# Shaping an antibody Fv against the RQC P-site tRNA stabilizing factor

The target is the RQC P-site tRNA stabilizing factor from the Terrabacteria group, possibly a single domain of it. Its site combines loop, helix and strand near the C terminus with a patch near the N terminus.

Target sequence: MRLDKFLKVSRLIKRRTVANEVSDTGRVFVNGNPAKPAKQVKEGDVIRIEYANRAVTAKILKVPANNVSVQEAPTLYEIIE

The binder is an antibody Fv with a heavy chain (HC) and a light chain (LC).

Starting design: VH: QVQLVQSGAEVKKPGASVKVSCKASGYTFTKSIINWMRQAPGQGLEWMGWIAPLYGMTTYADKFQGRVTFTLDTSISTAYMELSRLRSDDTAVYYCARPPLSPSSKDNEDIWGQGTLVTVSS VL: DVVMTQSPLSLPVTLGQPASISCRSSQSLVDDDGSTFLHWYLQKPGQSPQLLIYEVSNRYSGVPDRFSGSGSGTDFTLKISRVEAEDVGVYYCMQASSTPLTFGQGTKLEIK

Here is the predicted structure of the unmutated complex.
């Protein structure tokens, strides 16, 4: 699954257009490397999202085939620090 | 057997707070969110929010923002809902629930607690 | 917020006859891949709600095949092909496409 789609599907970033912008500006890292919106992600990958005042680091637990409900979204990843 | 067991009924006065417990058993507590809903007598269901047990992330419905707090004690697999500044229209049965997840999840069961009646009267 | 509107609100049915419940959302529940997170619940008298149908048309485990769901976009239907006494209760549609999660008002199904 594309990084920008996973960020939207998991609700780590609420809107896909925002997820695309954040990834494209080099503020999203996959396994420590800056990642573009089209980067393919998989189970076990570690995503780091840098915001202005904080960062969020998440390990991918599951990459769904389709979109998921807002209730399932928090189960796709584990926040790590 | 997968279960959510809630604390017993409570009677409160306006202005007080109530804390309802929801003890999970039969599944890995940290793998699913816990929803909180309520149902006023003779009325429909209303979503209050959820807590994600991993990292304790909360989402509150705007109506309850500032009055409701969800917390966890993961050592005893228990979620809590505390509602403050109670009013008479907060009289309801309060439910915790684990939602169904995608079919690929092994812990994909729809489970509701038995409900907790909270009565707010002067 | 997505408003869910059910009709009818009261549904008296003769045993063995079909029943149909409508649910309409104030905006499309269809996601960009066609996924639609519209669910149906039954609350039997004195019980907690229980899931019947998830994602428009999928029967939850243990739900009899006389229950079926259909619809798309903003219009959804729950059908019971032949009503049995155990089907008495209040039926709710619920959307999980966006927060807040929102329920329909409920449809009370009664025999006769």
């Amino acid at each position: 699954m594309r990084l920008d789609k996973f960020l939207k599907v998991s609700r780590l970033i609420k809107r896909r257009t925002v997820a695309n912008e954040v990834s494209d500006t080099g503020r999203v890292f996959v396994n420590g490397n800056p990642a573009k919106p089209a980067k393919q992600v998989k189970e076990g990958d570690v995503i780091r999202i840098e915001y202005a005042n904080r960062a969020v680091t998440a390990k991918i637990l599951k990459v769904p085939a389709n979109n998921v409900s807002v209730q399932e979204a928090p189960t796709l990843y584990e926040i790590i620090e | 057997q997968v279960q959510l067991v809630q604390s017993g009924a409570e009677v409160k006065k306006p202005g007080a707070s109530v804390k309802v417990s929801c003890k999970a058993s039969g599944y890995t507590f940290t793998k699913s969110i816990i929803n909180w809903m309520r149902q006023a007598p003779g009325q429909g269901l209303e979503w209050m929010g959820w807590i994600a047990p991993l990292y304790g992330m909360t989402t509150y419905a705007d109506k309850f923002q500032g009055r409701v707090t969800f917390t966890l004690d993961t050592s005893i697999s228990t979620a809590y809902m505390e509602l403050s500044r109670l009013r008479s229209d907060d009289t309801a049965v309060y439910y915790c629930a684990r939602p169904p997840l995608s079919p690929s999840s092994k812990d994909n069961e729809d489970i509701w607690g038995q409900g907790t009646l909270v009565t707010v009267s002067s | 917020d997505v408003v869910m509107t059910q009709s009818p609100l009261s549904l008296p049915v003769t045993l063995g006859q079909p029943a149909s419940i409508s649910c309409r959302s104030s905006q499309s529940l269809v996601d960009d891949d066609g996924s639609t997170f519209l669910h149906w619940y039954l609350q039997k008298p004195g019980q907690s709600p229980q899931l019947l149908i998830y994602e428009v048309s999928n029967r939850y485990s243990g739900v009899p095949d006389r229950f079926s769901g259909s619809g798309s976009g903003t219009d959804f239907t729950l059908k019971i092909s032949r009503v049995e006494a155990e089907d008495v209760g209040v039926y709710y549609c619920m959307q999980a496409s966006s927060t807040p999660l929102t329920f329909g008002q409920g449809t009370k199904l009664e025999i006769k």

Numbering runs sequentially along each chain, without an antibody scheme. Every structure and outcome here is computed, and nothing is measured. Each trial is compared with the working design, the best variant so far.

## Trial 1

What happens with W to Q at HC position 50 and S to Q at HC position 105?

Result: Predicted affinity falls sharply, and both changes are dropped. HC W50, in CDR-H2, rests against target V70 and Q71, whereas HC S105 only grazes target K62. The variant cannot be placed reliably on the target. Losing the broad aromatic ring is the likelier cause, though the changes are not tested separately.

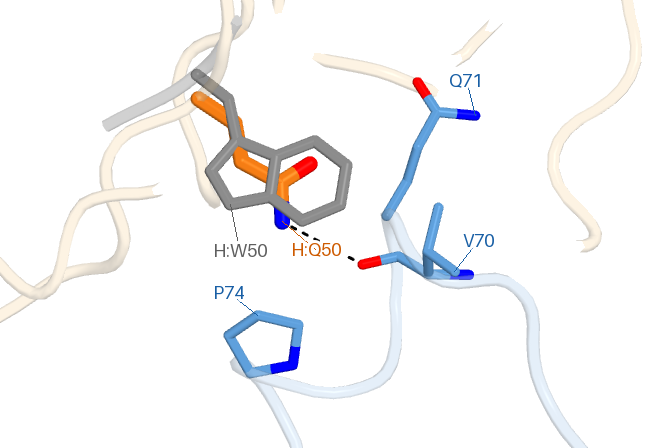
W to Q at HC position 50 near target V70, Q71 and P74, with the old side chain gray, the new orange and target residues blue. Throughout, dashed lines are the polar contacts of just the one model drawn; the discussion ignores those that don't recur across predictions.

## Trial 2

How about Y to R at HC position 55 with P to S at HC position 103?

Result: The pair is expected to enhance affinity and enters the working design. HC R55 trades tyrosine's packing against target I79 for a hydrogen bond to that residue's backbone. In CDR-H3, where proline has no stable contact, HC S103 hydrogen-bonds to target K62 and E72. Serine offers a backbone NH and a hydroxyl that proline lacks, but either change could account for the gain.

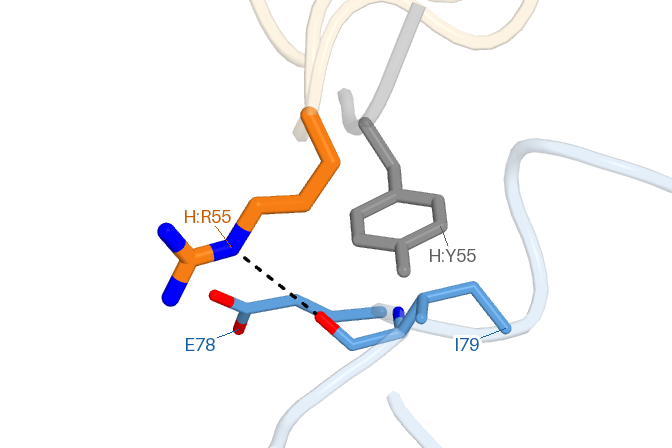
Y to R at HC position 55, beside target E78 and I79.

## Trial 3

What follows from R to W at HC position 55 and D to S at LC position 32?

Result: Predicted affinity falls, so neither is kept. HC W55 spreads over target Y77, E78 and I79, bonding to the backbone of Y77 instead of I79. In CDR-L1, LC positions 31 and 32 both lose their salt bridges to target K8, which may outweigh the added packing.

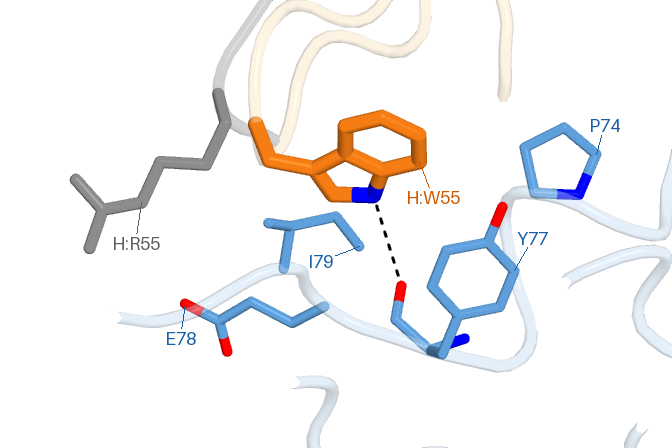
R to W at HC position 55, with target P74, Y77, E78 and I79.

## Trial 4

What does D to S at LC position 32 do alone?

Result: This variant is less likely to bind, by the model, and is set aside. Serine preserves the hydrogen bond to target N67 but cannot form aspartate's salt bridge with target K8. The negative charge therefore seems to matter.

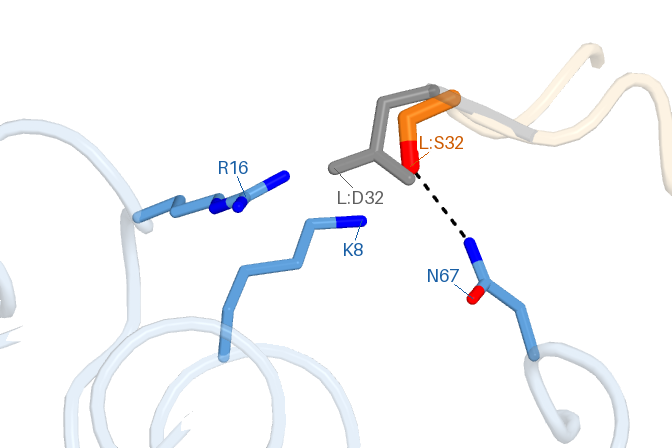
D to S at LC position 32, with target K8, R16 and N67.

## Trial 5

Where do L to Y at HC position 101 and D to N at LC position 33 lead?

Result: Predicted affinity falls steeply, and the working design stands. HC Y101 keeps leucine's contact with target E72 and adds T75. LC N33 still bonds to target N67, but exchanges that residue's backbone for the backbone of target K8. Nearby, LC D31 loses its K8 salt bridge and N67 packing, and LC D32 its N67 hydrogen bond. A disturbed CDR-L1 network is a plausible cause, although the tyrosine may contribute.

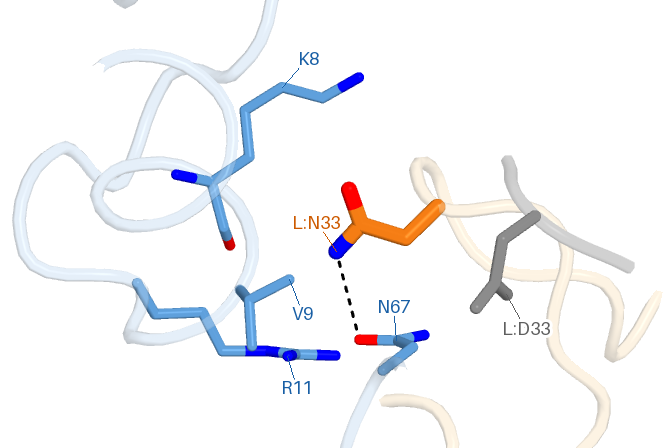
D to N at LC position 33 near target K8, V9, R11 and N67, with the old binder overlaid on the new pose.

## Trial 6

What if S to D at HC position 103 accompanies D to S at LC position 32?

Result: The combination is expected to reduce affinity and is discarded. HC D103 forms a salt bridge with target K62, giving up serine's hydrogen bonds to K62 and E72. LC S32 hydrogen-bonds to target K8 and N67, but the K8 salt bridges from LC positions 31 and 32 disappear. Because the LC change is unfavorable alone, the effect of HC D103 remains uncertain.

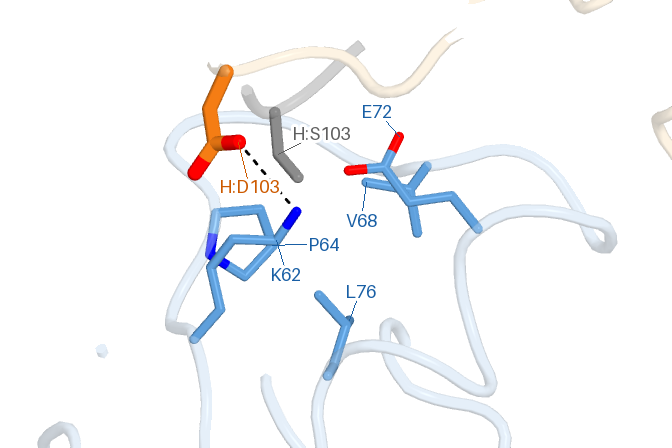
S to D at HC position 103, among target K62, P64, V68, E72 and L76.

## Trial 7

How does F to W at LC position 37 fare?

Result: Predicted affinity is about the same, and phenylalanine stays. Either ring lies against target N67, V68 and S69, so the larger one finds no new partner. Elsewhere, HC R55 loses its hydrogen bond to the target I79 backbone.

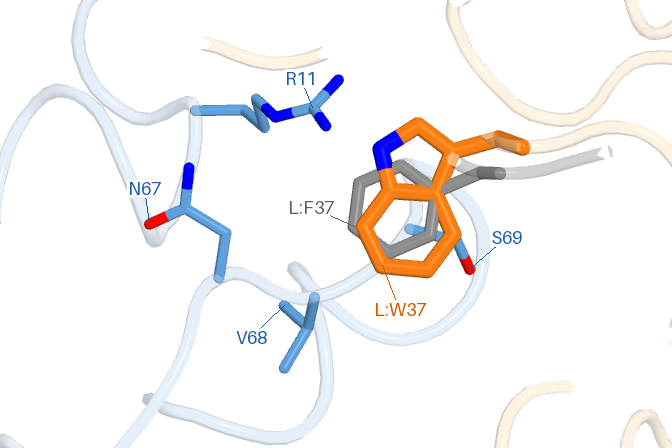
F to W at LC position 37, with target R11, N67, V68 and S69.

## Trial 8

What would you expect from L to G at LC position 101?

Result: The variant is far less likely to bind, by the model, and leucine is retained. This CDR-L3 leucine sits against target Q71, as do HC I33 and HC P99. With glycine, no dependable complex is predicted. Removing the side chain probably takes away one wall of the pocket around Q71.

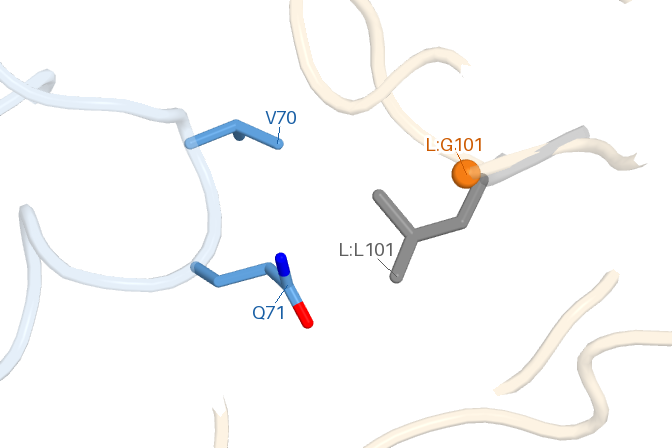
L to G at LC position 101 near target V70 and Q71, with the variant overlaid on the earlier pose.

## Trial 9

And D to E at LC position 33?

Result: Predicted affinity falls, so aspartate remains. Glutamate reaches target K5 for a salt bridge and still touches target N67, but the hydrogen bonds to N67 vanish, as does the bridge between LC D31 and target K8. With the charge unchanged, side-chain length appears to be the issue.

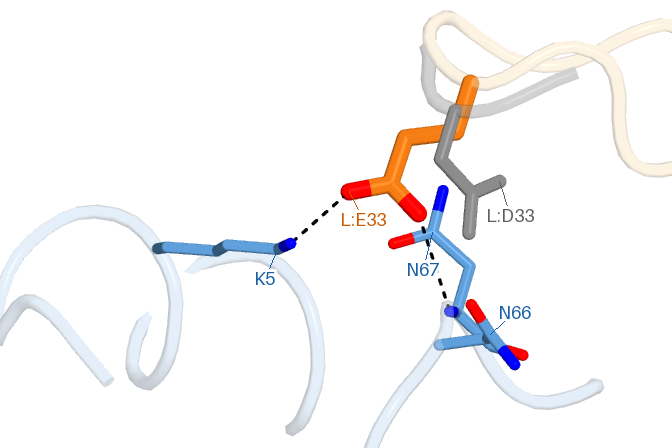
D to E at LC position 33, beside target K5, N66 and N67.

## Trial 10

What comes of L to H at LC position 101?

Result: The change is expected to reduce affinity greatly and is not adopted. Leucine's contact with target Q71 gives way to a complex too uncertain to interpret. Taken with glycine, the flat, polar histidine suggests that this spot needs a nonpolar side chain of fitting shape.

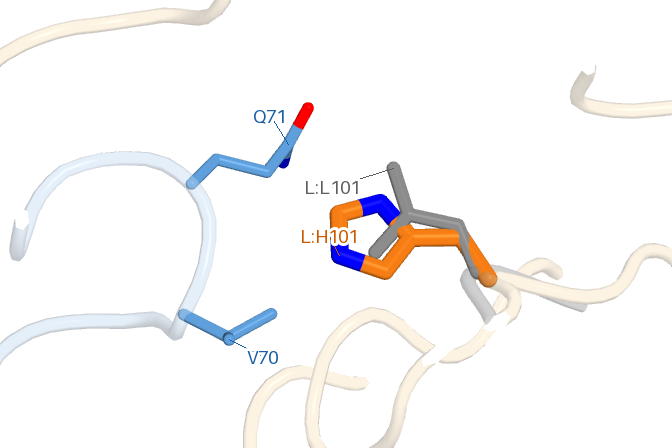
L to H at LC position 101 near target V70 and Q71, with the variant superposed on the earlier pose.

## Trial 11

Which way does A to V at HC position 52 move things?

Result: Predicted affinity rises, and valine joins the working design. Alanine in CDR-H2 scarcely reaches target P74, while valine settles against its ring. The extra methyl groups probably fill a small gap between nonpolar surfaces.

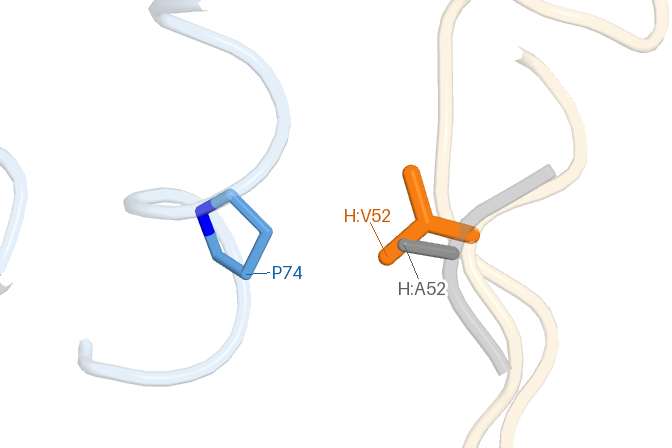
A to V at HC position 52, next to target P74.

## Trial 12

What is the effect of S to P at LC position 97?

Result: Predicted affinity falls a long way, and serine stays. The backbone hydrogen bond to target R11 survives, but neighboring LC A96 no longer presses against target Q71. Proline may constrain CDR-L3 unfavorably, though the contacts alone do not explain so large a loss.

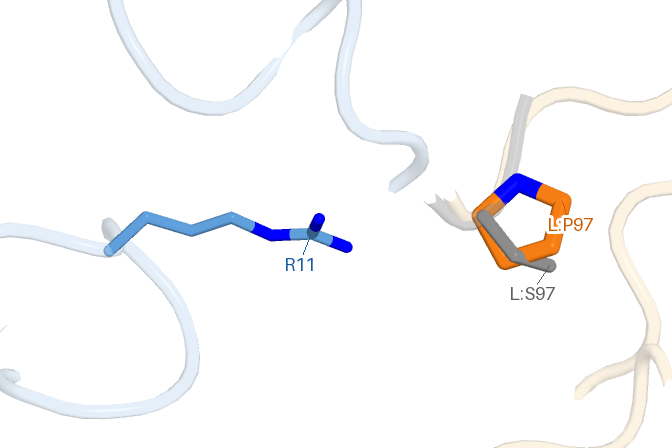
S to P at LC position 97, beside target R11.

## Trial 13

What about A to P at LC position 96 with S to R at LC position 97?

Result: The variant is about as likely to bind, by the model, and is not carried forward. LC P96 keeps the backbone hydrogen bond with target V70 and the Q71 contact, adding target S69. LC R97 retains the backbone bond to target R11 but brings a like charge close to it. HC R55 also loses a salt bridge with target E78. Gains and losses may cancel.

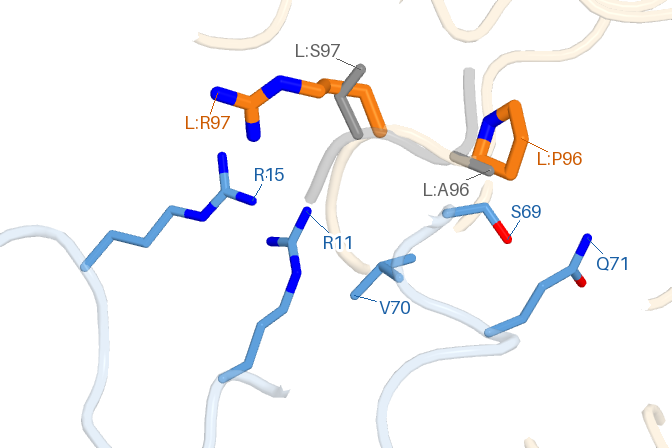
A to P at LC position 96 and S to R at LC position 97, with target R11, R15, S69, V70 and Q71.

## Trial 14

How does the design respond to D to P at LC position 33?

Result: Proline is expected to reduce affinity and is left out. It touches target N67 without aspartate's hydrogen bonds. LC D31 also loses its N67 packing, LC D32 its N67 bond, and LC S97 its bond to target R11. Every replacement tried here loses the bond to the N67 backbone, suggesting that it helps position the loop.

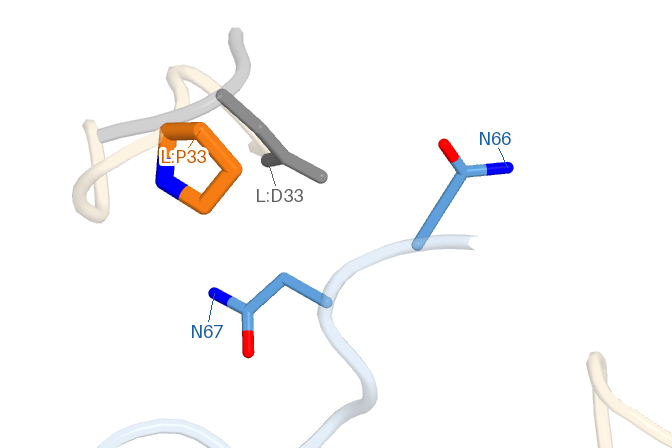
D to P at LC position 33, near target N66 and N67.

## Trial 15

With HC V52 in place, what does D to S at LC position 32 do?

Result: Predicted affinity falls again, and aspartate is kept. As before, the hydrogen bond to target N67 persists while the salt bridge to target K8 goes. Added packing elsewhere apparently does not make this charge dispensable.

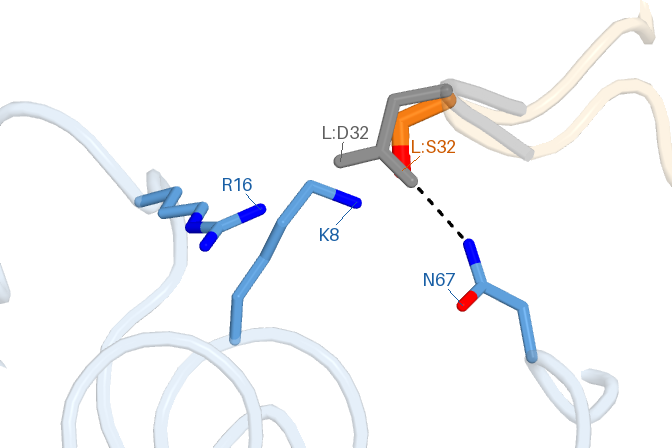
D to S at LC position 32, alongside target K8, R16 and N67.

## Trial 16

What happens with R to Y at HC position 55?

Result: The variant is more likely to bind, by the model, and becomes the working design. Arginine's salt bridge to target E78 and bond to the I79 backbone are lost. Tyrosine, the starting residue, now lies across target Y77, E78 and I79 and hydrogen-bonds to the target P74 backbone, while LC D31 gains a salt bridge to target R11. A ring with a polar tip seems to suit this strand. That hints that HC S103 drives the gain in trial 2, although it is never tested alone and HC position 52 has since changed.

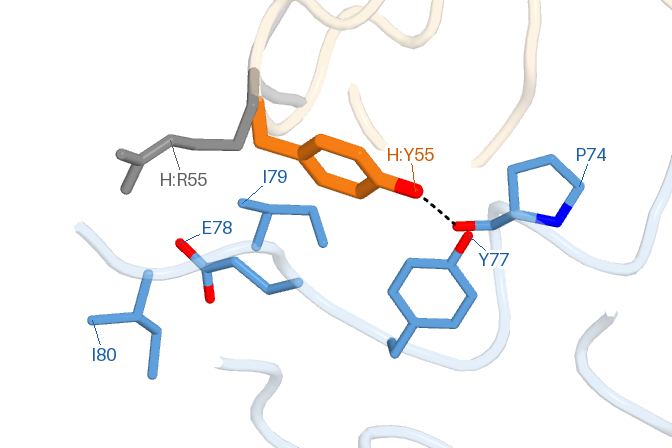
R to Y at HC position 55, with target P74, Y77, E78, I79 and I80.

## What this target wants

The best design overall comes from trial 16. It differs from the start by A to V at HC position 52 and P to S at HC position 103. Its predicted affinity is far higher, and its interface is modelled with confidence.

Final design: VH: QVQLVQSGAEVKKPGASVKVSCKASGYTFTKSIINWMRQAPGQGLEWMGWIVPLYGMTTYADKFQGRVTFTLDTSISTAYMELSRLRSDDTAVYYCARPPLSSSSKDNEDIWGQGTLVTVSS VL: DVVMTQSPLSLPVTLGQPASISCRSSQSLVDDDGSTFLHWYLQKPGQSPQLLIYEVSNRYSGVPDRFSGSGSGTDFTLKISRVEAEDVGVYYCMQASSTPLTFGQGTKLEIK

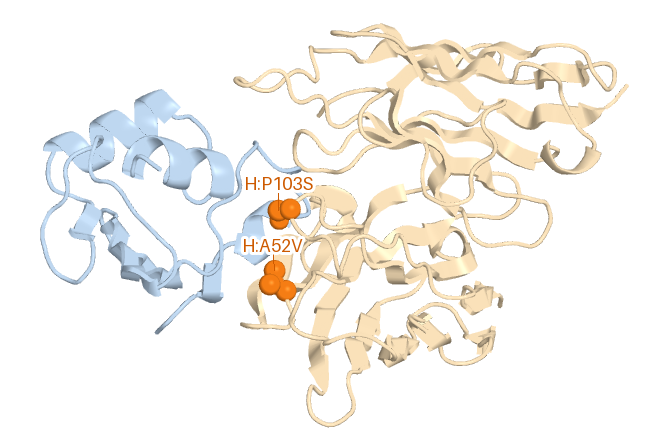
The final complex, with the target pale blue, the binder pale orange and side chains that differ from the start as orange spheres.

The predictions favor close packing around target V70 and Q71, with aromatic HC W50, aliphatic LC L101 and a hydrogen bond from HC N35. They also favor short acidic side chains at LC positions 31 to 33, which bond to target N67 and, from positions 31 and 32, pair with the basic patch around target K8.

Further along the site, they prefer valine at HC position 52 against target P74, tyrosine at HC position 55 over target Y77 to I79, and probably serine at HC position 103 beside target K62 and E72.

They disfavor removing the charge at LC position 32, replacing LC D33, putting glycine or histidine at LC position 101, and placing proline at LC position 97. A larger ring at LC position 37 brings no predicted benefit.